The target is aminoglycoside N(6')-acetyltransferase type 1 from Streptococcus: MKKERGRRAINCEIRFVESAEEFQGILEVFREVFDWEKPDFPDSSYLANVLGNPHFLVFVAKAEGKIIGGLTAYIFPSYQTRKSSIFIYDLGVATNFQRQGIGKSLIDKLLDYAKNHQIQDIFVDTELEDNEDALAFYQKTGFDSQAKVVQYTYDC

The starting design is a helical minibinder of 78 residues: MEEYFERRFRIVRLMIKVGKEEKDPDALGNAQTALLELVDDLENLVNAEKFKTMIREAKTLEELKAVADEAEEEARKQ

This is the structural model for those sequences.
């Protein structure tokens, strides 16, 4: 049986996260999708404080009361213009719900936000190697351009 | 009022609720900071400086919640 590309299988609600419990649910989806080796996420009070940052956006995708995906992003105010950039940090959809347009719908919600908030661009980084599914997704999503970068890291 | 600002008020109330439930000693300060930033971002809020003073002077999460509710009500009138 062949997978259906770009089709929605069920009604999916996409909106800002409304609670620490929803955020925790998003993190569980990310743990599954990204194979994180982090058994303990921060507690609800810490996560509520993180959500209190006006430059941090979290969208949730829900179907039939179940959290099936999420998008986290940071807003970077520019010191060169009066507009900001948005960096998509994590974007994930539960394995059983992938390839049904939910990831695109999450990005579309962020694009709708950007129309009303003085945003000049939205960007996302992803790995070049052993990452074919994510690369294919972003290539089909309709970004205007791409570039290759090198990330240098200090461990602190 | 925009959905963005409605969400920010909801998040402030979430910070207060969870901070009370978990007896987080930092919750008051963190929620005060978030609400001050929200009031600043709500350009043209009537009585904004009065709200900022009330936020800074709140001594309990309950007092801060009352200020947040009043500020949100004022923002909705505009």
């Amino acid at each position: 049986m062949k997978k259906e590309r770009g089709r929605r299988a069920i009604n999916c609600e996409i909106r800002f996260v409304e609670s620490a419990e929803e955020f925790q649910g998003i993190l569980e989806v990310f743990r599954e999708v990204f194979d994180w080796e982090k058994p303990d996420f921060p507690d609800s009070s810490y996560l509520a404080n993180v959500l209190g940052n006006p430059h941090f956006l979290v969208f949730v995708a829900k179907a039939e009361g179940k959290i099936i995906g999420g998008l986290t992003a940071y807003i970077f105010p520019s010191y060169q213009t009066r507009k900001s950039s948005i960096f998509i940090y994590d974007l994930g959809v539960a394995t059983n719900f992938q390839r049904q347009g939910i990831g695109k719908s999450l990005i579309d919600k962020l694009l709708d936000y950007a129309k009303n908030h003085q945003i000049q661009d939205i960007f996302v980084d992803t790995e070049l190697e052993d990452n074919e599914d994510a690369l294919a997704f972003y290539q089909k999503t309709g970004f205007d351009s791409q570039a290759k970068v090198v990330q240098y890291t200090y461990d602190c | 009022m925009e959905e963005y600002f409605e969400r920010r008020f909801r998040i402030v109330r979430l910070m207060i609720k969870v901070g009370k439930e978990e007896k987080d000693p930092d919750a008051l300060g963190n929620a005060q900071t978030a609400l001050l930033e929200l009031v600043d971002d709500l350009e043209n809020l009537v009585n904004a400086e009065k709200f900022k003073t009330m936020i800074r002077e709140a001594k309990t999460l309950e007092e801060l919640k009352a200020v947040a509710d009043e500020a949100e009500e004022e923002a909705r009138k505009q």

The site spans several neighboring patches of the target. Phe16 lies on a strand that leads through a loop (Val17, Glu18, Ser19) into a helix at Ala20. Another helix presents Ser44, Ser45, Ala48, Asn49 and Leu51, with Pro54 in the loop beyond, and Lys109, Tyr113 and His117 lie near one edge. The binder lays its first helix across this surface, while the following loop and second helix also touch it.

All structures and outcomes here come from computational prediction rather than measurement, and real binding may differ. Each variant carries one mutation and is compared with the template, the best design up to that point.

Mutating valine 18 to isoleucine, in the binder's first helix, weakens predicted binding. Valine rests against the target's Ser44 and Ser45, whereas the isoleucine variant cannot be placed on the target with confidence. The extra carbon may fit poorly, but without a reliable structure that remains a guess.

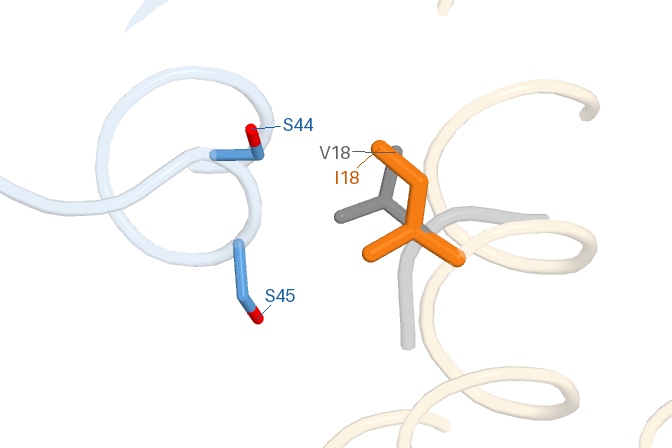
Valine 18 to isoleucine near target Ser44 and Ser45, with the old side chain in gray, the new one in orange and target residues in blue. Dashes in these pictures mark polar contacts in a single prediction; a bond that most other predictions lack is treated as absent in the text.

Alanine 71 to valine, in the fourth helix, leaves predicted binding about the same. Neither side chain makes lasting contact with the target, so the added bulk has nothing to act on at the interface. The template keeps alanine.

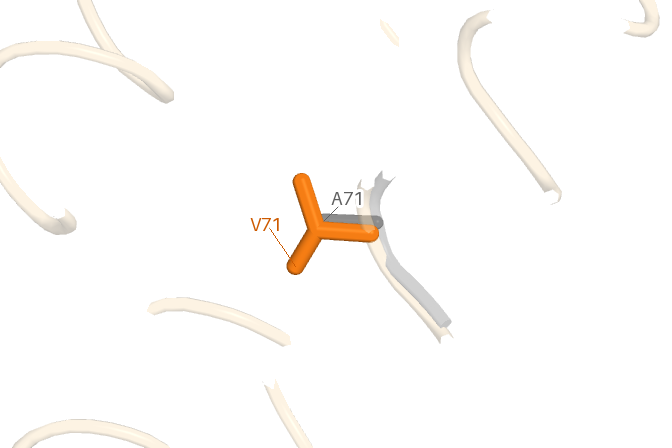
Alanine 71 to valine, with no target residue near enough to be drawn.

Leucine 14 to aspartate, in the first helix, brings a large predicted gain. Leucine lies against the target's Ser19 and Ala48. Aspartate gives up Ala48, stays against Ser19 and forms a hydrogen bond to the backbone of Ala20. The start of a helix has exposed backbone NH groups that often welcome a carboxylate, which is a plausible reason here. Elsewhere, binder Tyr4 gains packing on target Phe16 and Leu57, and binder Ile11 on target Glu18. This variant becomes the template.

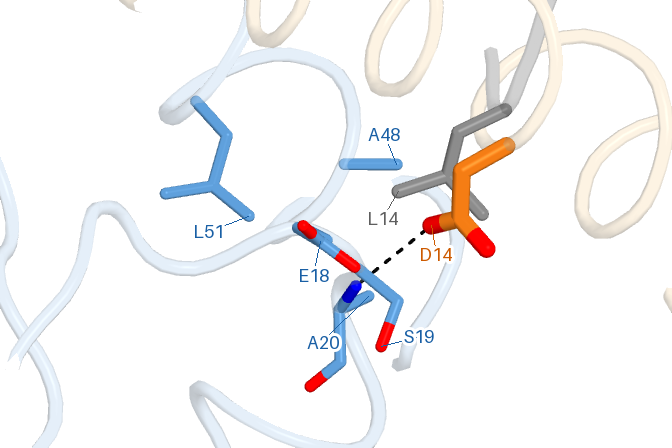
Leucine 14 to aspartate beside target Ser19, Ala20 and Ala48.

With tyrosine 4 to glutamine, near the start of the first helix, the design ranks worse. Tyrosine packs against the target's Phe16, Leu57 and Tyr113 and hydrogen bonds to the backbone of Pro54. Glutamine trades all of this for contact and a hydrogen bond with target His117, while binder Glu2 loses its own bond to that histidine. Binder Glu37 also leaves Pro54. A flexible amide seems a poor substitute for a ring among these largely nonpolar neighbors.

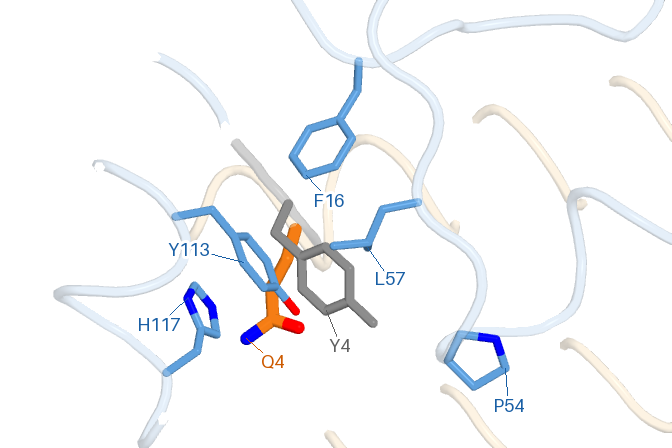
Tyrosine 4 to glutamine among target Phe16, Pro54, Leu57, Tyr113 and His117.

Aspartate 14 to glutamate gives a predicted loss. The longer side chain has the same charge, still touches target Ser19 and still bonds to the Ala20 backbone, although binder Tyr4 slips off target Leu57. Perhaps accommodating the extra methylene shifts the helix, or the more flexible side chain costs more to hold in place.

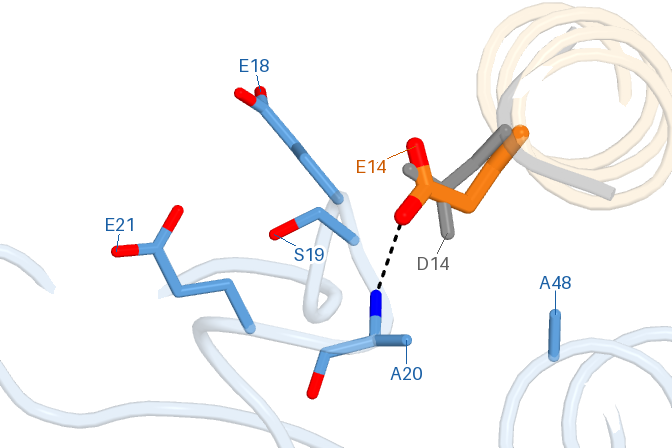
Aspartate 14 to glutamate next to target Ser19, Ala20 and Glu21.

After glutamate 3 to aspartate, in the first helix, predicted binding is far weaker. In the template, glutamate lies against target Phe16 and forms a salt bridge with target Lys109. Aspartate only grazes them, and further away binder Glu22 and Glu37 lose their packing on target Ser44 and Pro54, respectively. The charge is unchanged, so the likely problem is reach: glutamate is long enough to cover the ring and meet the lysine.

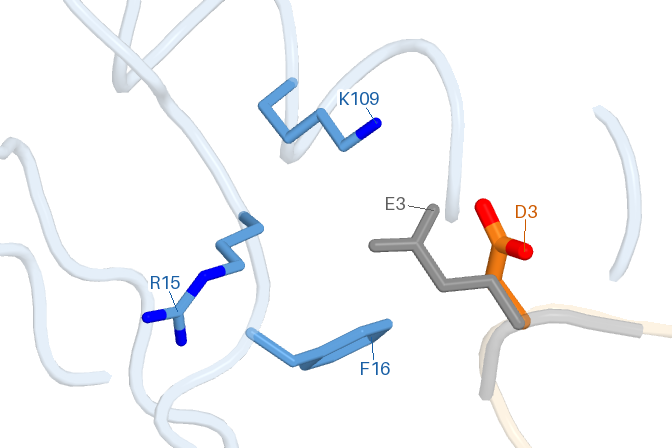
Glutamate 3 to aspartate near target Phe16 and Lys109.

Glutamate 22 to arginine, at the far end of the first helix, makes no appreciable difference to predicted binding. Glutamate sits close to the like charge of target Asp43, but it packs against and hydrogen bonds with Ser44 and Ser45. Arginine turns the repulsion into a salt bridge and gives up the serines, while binder Met15 loses touch with target Asn49. The gains and losses appear to cancel, and glutamate stays.

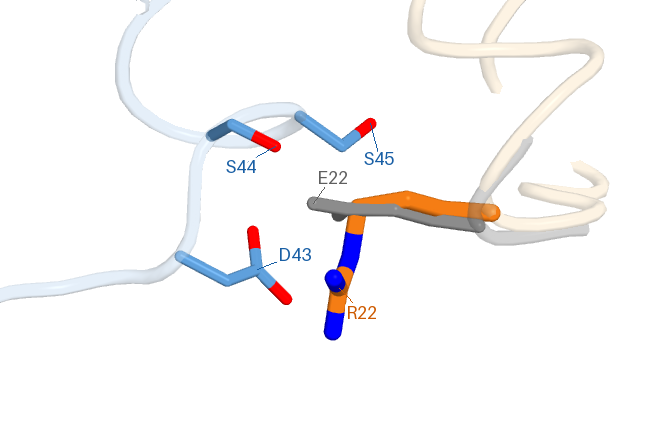
Glutamate 22 to arginine beside target Asp43, Ser44 and Ser45.

Tyrosine 4 to isoleucine produces a large predicted loss. Isoleucine still packs on target Phe16 and Tyr113, but it no longer reaches Leu57 and has no hydroxyl to offer the Pro54 backbone. Together with the glutamine variant, this suggests that neither a polar tip nor a hydrophobic body is sufficient alone. Tyrosine supplies both.

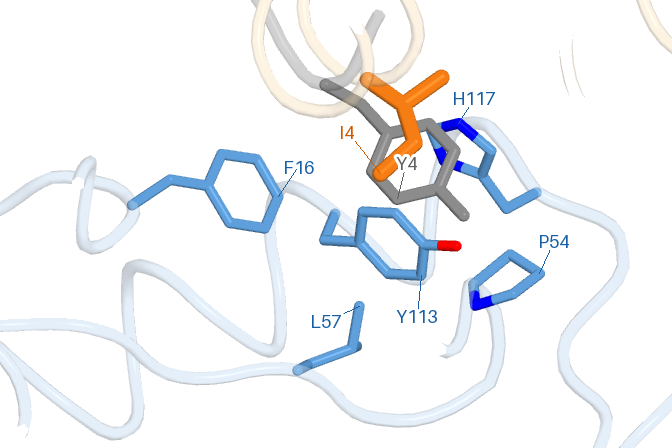
Tyrosine 4 to isoleucine with target Phe16, Pro54, Leu57 and Tyr113.

Arginine 7 to leucine, one helical turn further along, ranks worse. Arginine packs against target Phe16 and extends to hydrogen bond with the backbone at Leu51 and Phe56. Leucine retains only the Phe16 contact. The loss probably reflects giving up those bonds with nothing in exchange.

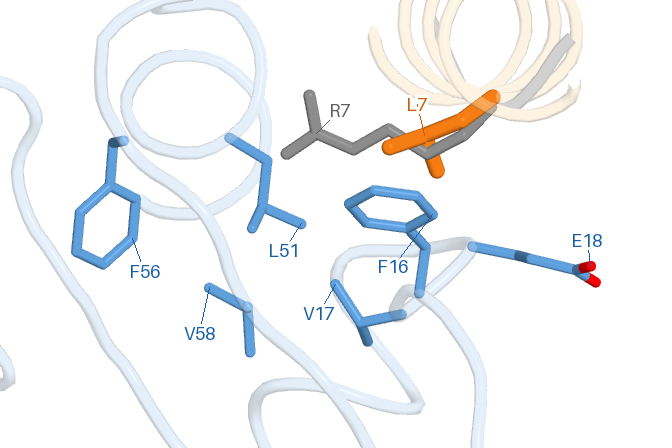
Arginine 7 to leucine near target Phe16, Leu51 and Phe56.

Predicted binding is much weaker with aspartate 14 to serine. Serine makes the same contacts, touching target Ser19 and bonding to the Ala20 backbone, so these do not explain the drop. A neutral hydroxyl may be a weaker partner for the helix start than a carboxylate. Given the leucine and glutamate results, both charge and length seem to matter.

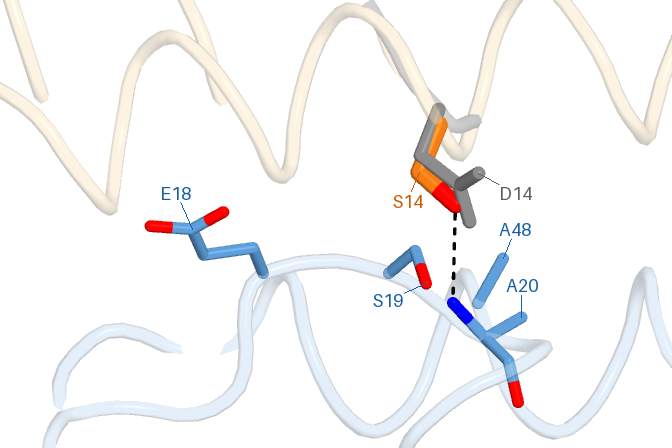
Aspartate 14 to serine beside target Ser19 and Ala20.

Valine 18 to tryptophan results in a predicted loss. The large ring preserves packing on target Ser44 and Ser45 and reaches Glu21 as well. The contacts show no obvious fault, though the ring may sit awkwardly on this polar surface. Touching more of the target does not guarantee a better design.

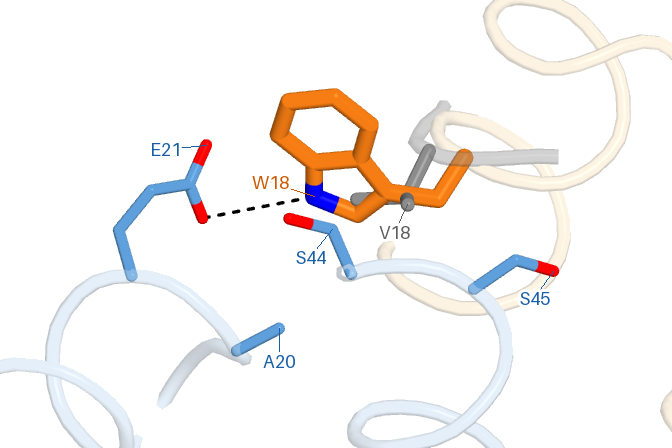
Valine 18 to tryptophan with target Glu21, Ser44 and Ser45.

The valine 18 to serine variant ranks far worse. Serine still touches target Ser44 and Ser45, but neighboring binder Glu22 shifts against target Asp43, losing its packing on Ser44 and its bond to the Ser45 backbone. Binder Tyr4 also leaves target Leu57. Since larger and smaller replacements both fare worse, valine's compact nonpolar shape may be what seats this end of the helix.

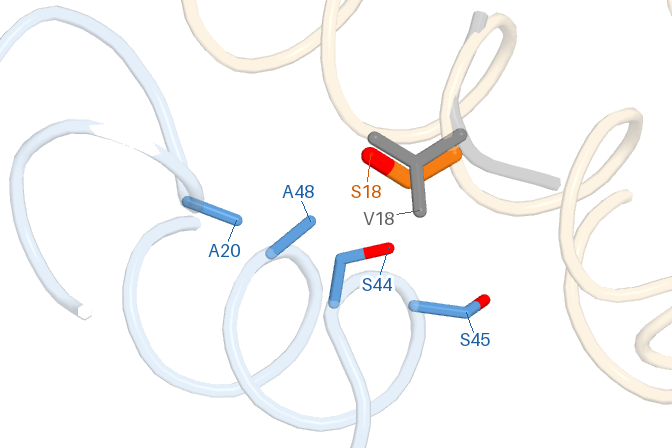
Valine 18 to serine near target Ser44, Ser45 and Ala48.

Arginine 10 to lysine, midway along the first helix, strengthens predicted binding. Both residues lie against target Glu18 and form a salt bridge with it, so the contacts leave the gain unexplained. Lysine's smaller charged group might fit this loop more easily. The mutation joins Asp14 in the template.

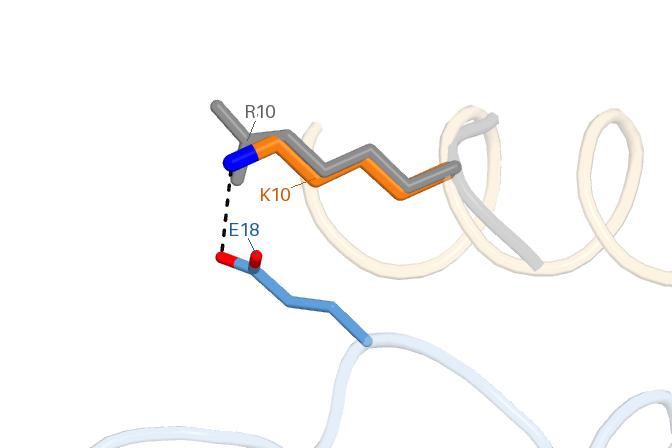
Arginine 10 to lysine next to target Glu18.

Alanine 34 to arginine, in the second helix, makes predicted binding weaker. Alanine only brushes target Gly52. Arginine packs on Gly52 and Asn53 and hydrogen bonds to the Gly52 backbone, but binder Glu37 loses contact with target Pro54. The new interactions may not repay the cost of fitting a long, charged side chain between the two proteins.

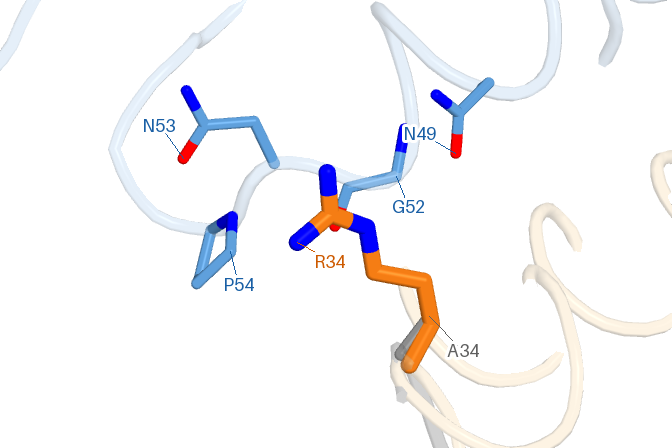
Alanine 34 to arginine beside target Gly52, Asn53 and Pro54.

For arginine 7 to tyrosine, the result is a predicted gain. Like leucine, tyrosine gives up the hydrogen bonds to the target backbone at Leu51 and Phe56 and retains Phe16. It also packs against target Val17, which leucine does not. A broad aromatic ring apparently covers this nonpolar patch well enough to outweigh the lost bonds. Tyr7 is carried forward along with Lys10 and Asp14.

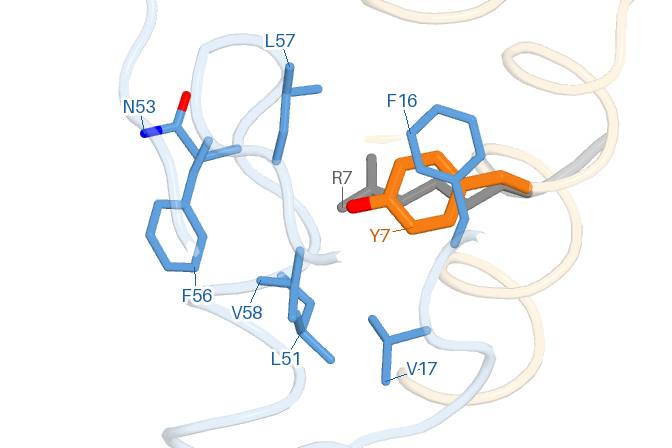
Arginine 7 to tyrosine among target Phe16, Val17, Leu51 and Phe56.

Lysine 10 to glutamine ranks about level with the template. Glutamine still lies against target Glu18, and replaces the salt bridge with a hydrogen bond to that residue's backbone. A positive charge therefore seems dispensable if another polar interaction takes its place. Lysine is retained.

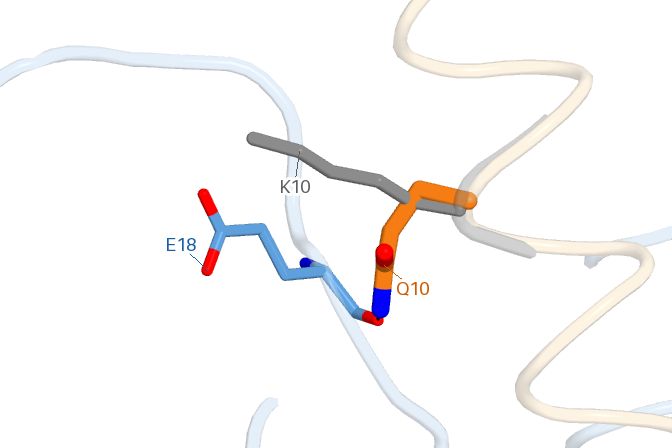
Lysine 10 to glutamine next to target Glu18.

A predicted loss follows arginine 8 to methionine, in the first helix. Arginine packs on target Pro54, whereas methionine settles on Gly52. Binder Met15 regains contact with target Asn49, but binder Tyr4 loses its hydrogen bond to the Pro54 backbone. Arginine may help hold the binder against this loop in a way that also positions the tyrosine.

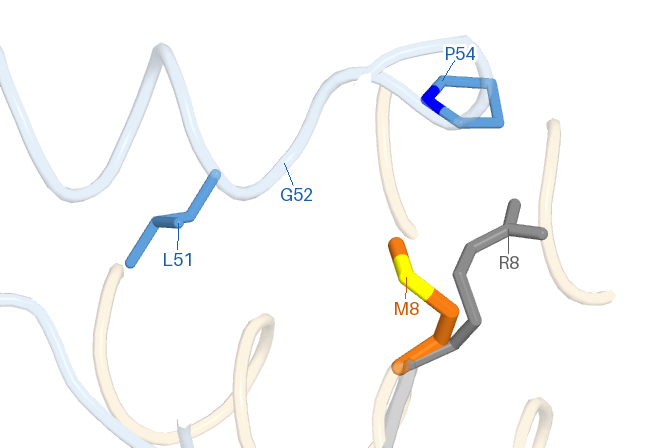
Arginine 8 to methionine near target Leu51, Gly52 and Pro54.

Methionine 15 to tryptophan, also in the first helix, ranks worse. Methionine rests on target Ala48, and tryptophan spreads further, onto Asn49 and Gly52. Around it, binder Glu22 loses its bond to the target's Ser45 backbone, binder Asp24 stops packing on Ser45, and binder Asn30 leaves Asn49. The bulky ring probably props this part of the interface open.

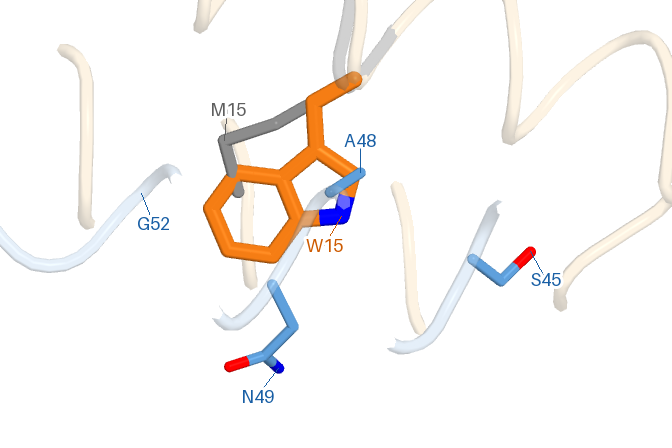
Methionine 15 to tryptophan with target Ser45, Ala48, Asn49 and Gly52.

Glutamate 37 to alanine, in the second helix, leaves predicted binding essentially unchanged. Glutamate packs against target Pro54, which alanine hardly reaches. That contact seems to contribute little, so its disappearance in earlier variants is unlikely to explain their losses. The template keeps glutamate.

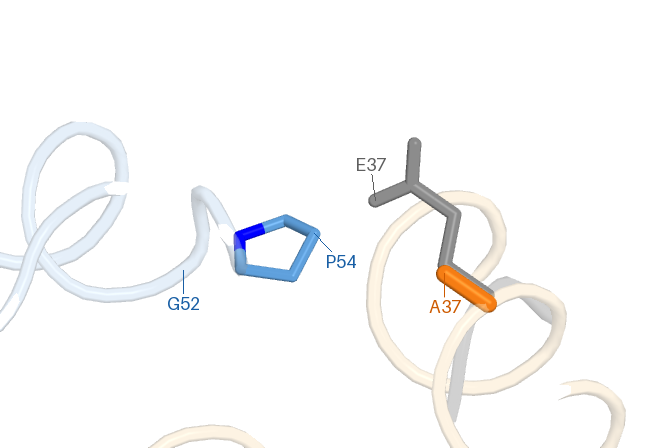
Glutamate 37 to alanine near target Gly52 and Pro54.

The best design overall combines leucine 14 to aspartate, arginine 10 to lysine and arginine 7 to tyrosine. It ranks far better than the starting design, and its interface is predicted with confidence. Its sequence is: MEEYFEYRFKIVRDMIKVGKEEKDPDALGNAQTALLELVDDLENLVNAEKFKTMIREAKTLEELKAVADEAEEEARKQ

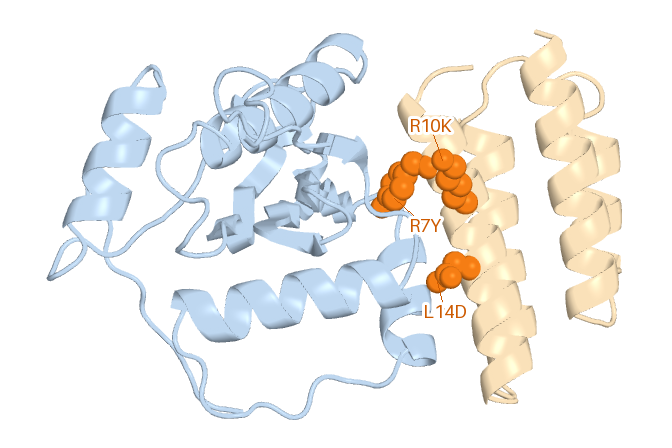
The whole final complex, with the target in pale blue, the binder in pale orange and the side chains that differ from the start as orange spheres.

For this target, the predictions favor an interface carried mainly by the binder's first helix. Around target Phe16, they favor tyrosine at binder position 4, which also meets Tyr113 and His117 and bonds to the Pro54 backbone, and tyrosine at position 7, which extends onto Val17. Position 3 needs an acid with glutamate's reach to meet target Lys109, and position 8 does better with arginine than methionine against Pro54.

Further along, the largest predicted gain comes from aspartate at binder position 14, facing the target backbone at Ala20. Position 10 suits lysine or glutamine against target Glu18. Beside the target helix bearing Ser44, Ser45 and Ala48, the predictions favor moderate size, with methionine at binder position 15 and valine at 18. Binder positions 22, 37 and 71 tolerate the replacements tried.

The changes to avoid are shortening the acid at binder position 3, replacing the rings at 4 and 7 with aliphatic side chains, lengthening or neutralizing the aspartate at 14, shrinking 18 to serine, and adding bulk at 15, 18 or 34. In these predictions, a side chain of the right length and shape generally counts for more than one that simply touches more of the target.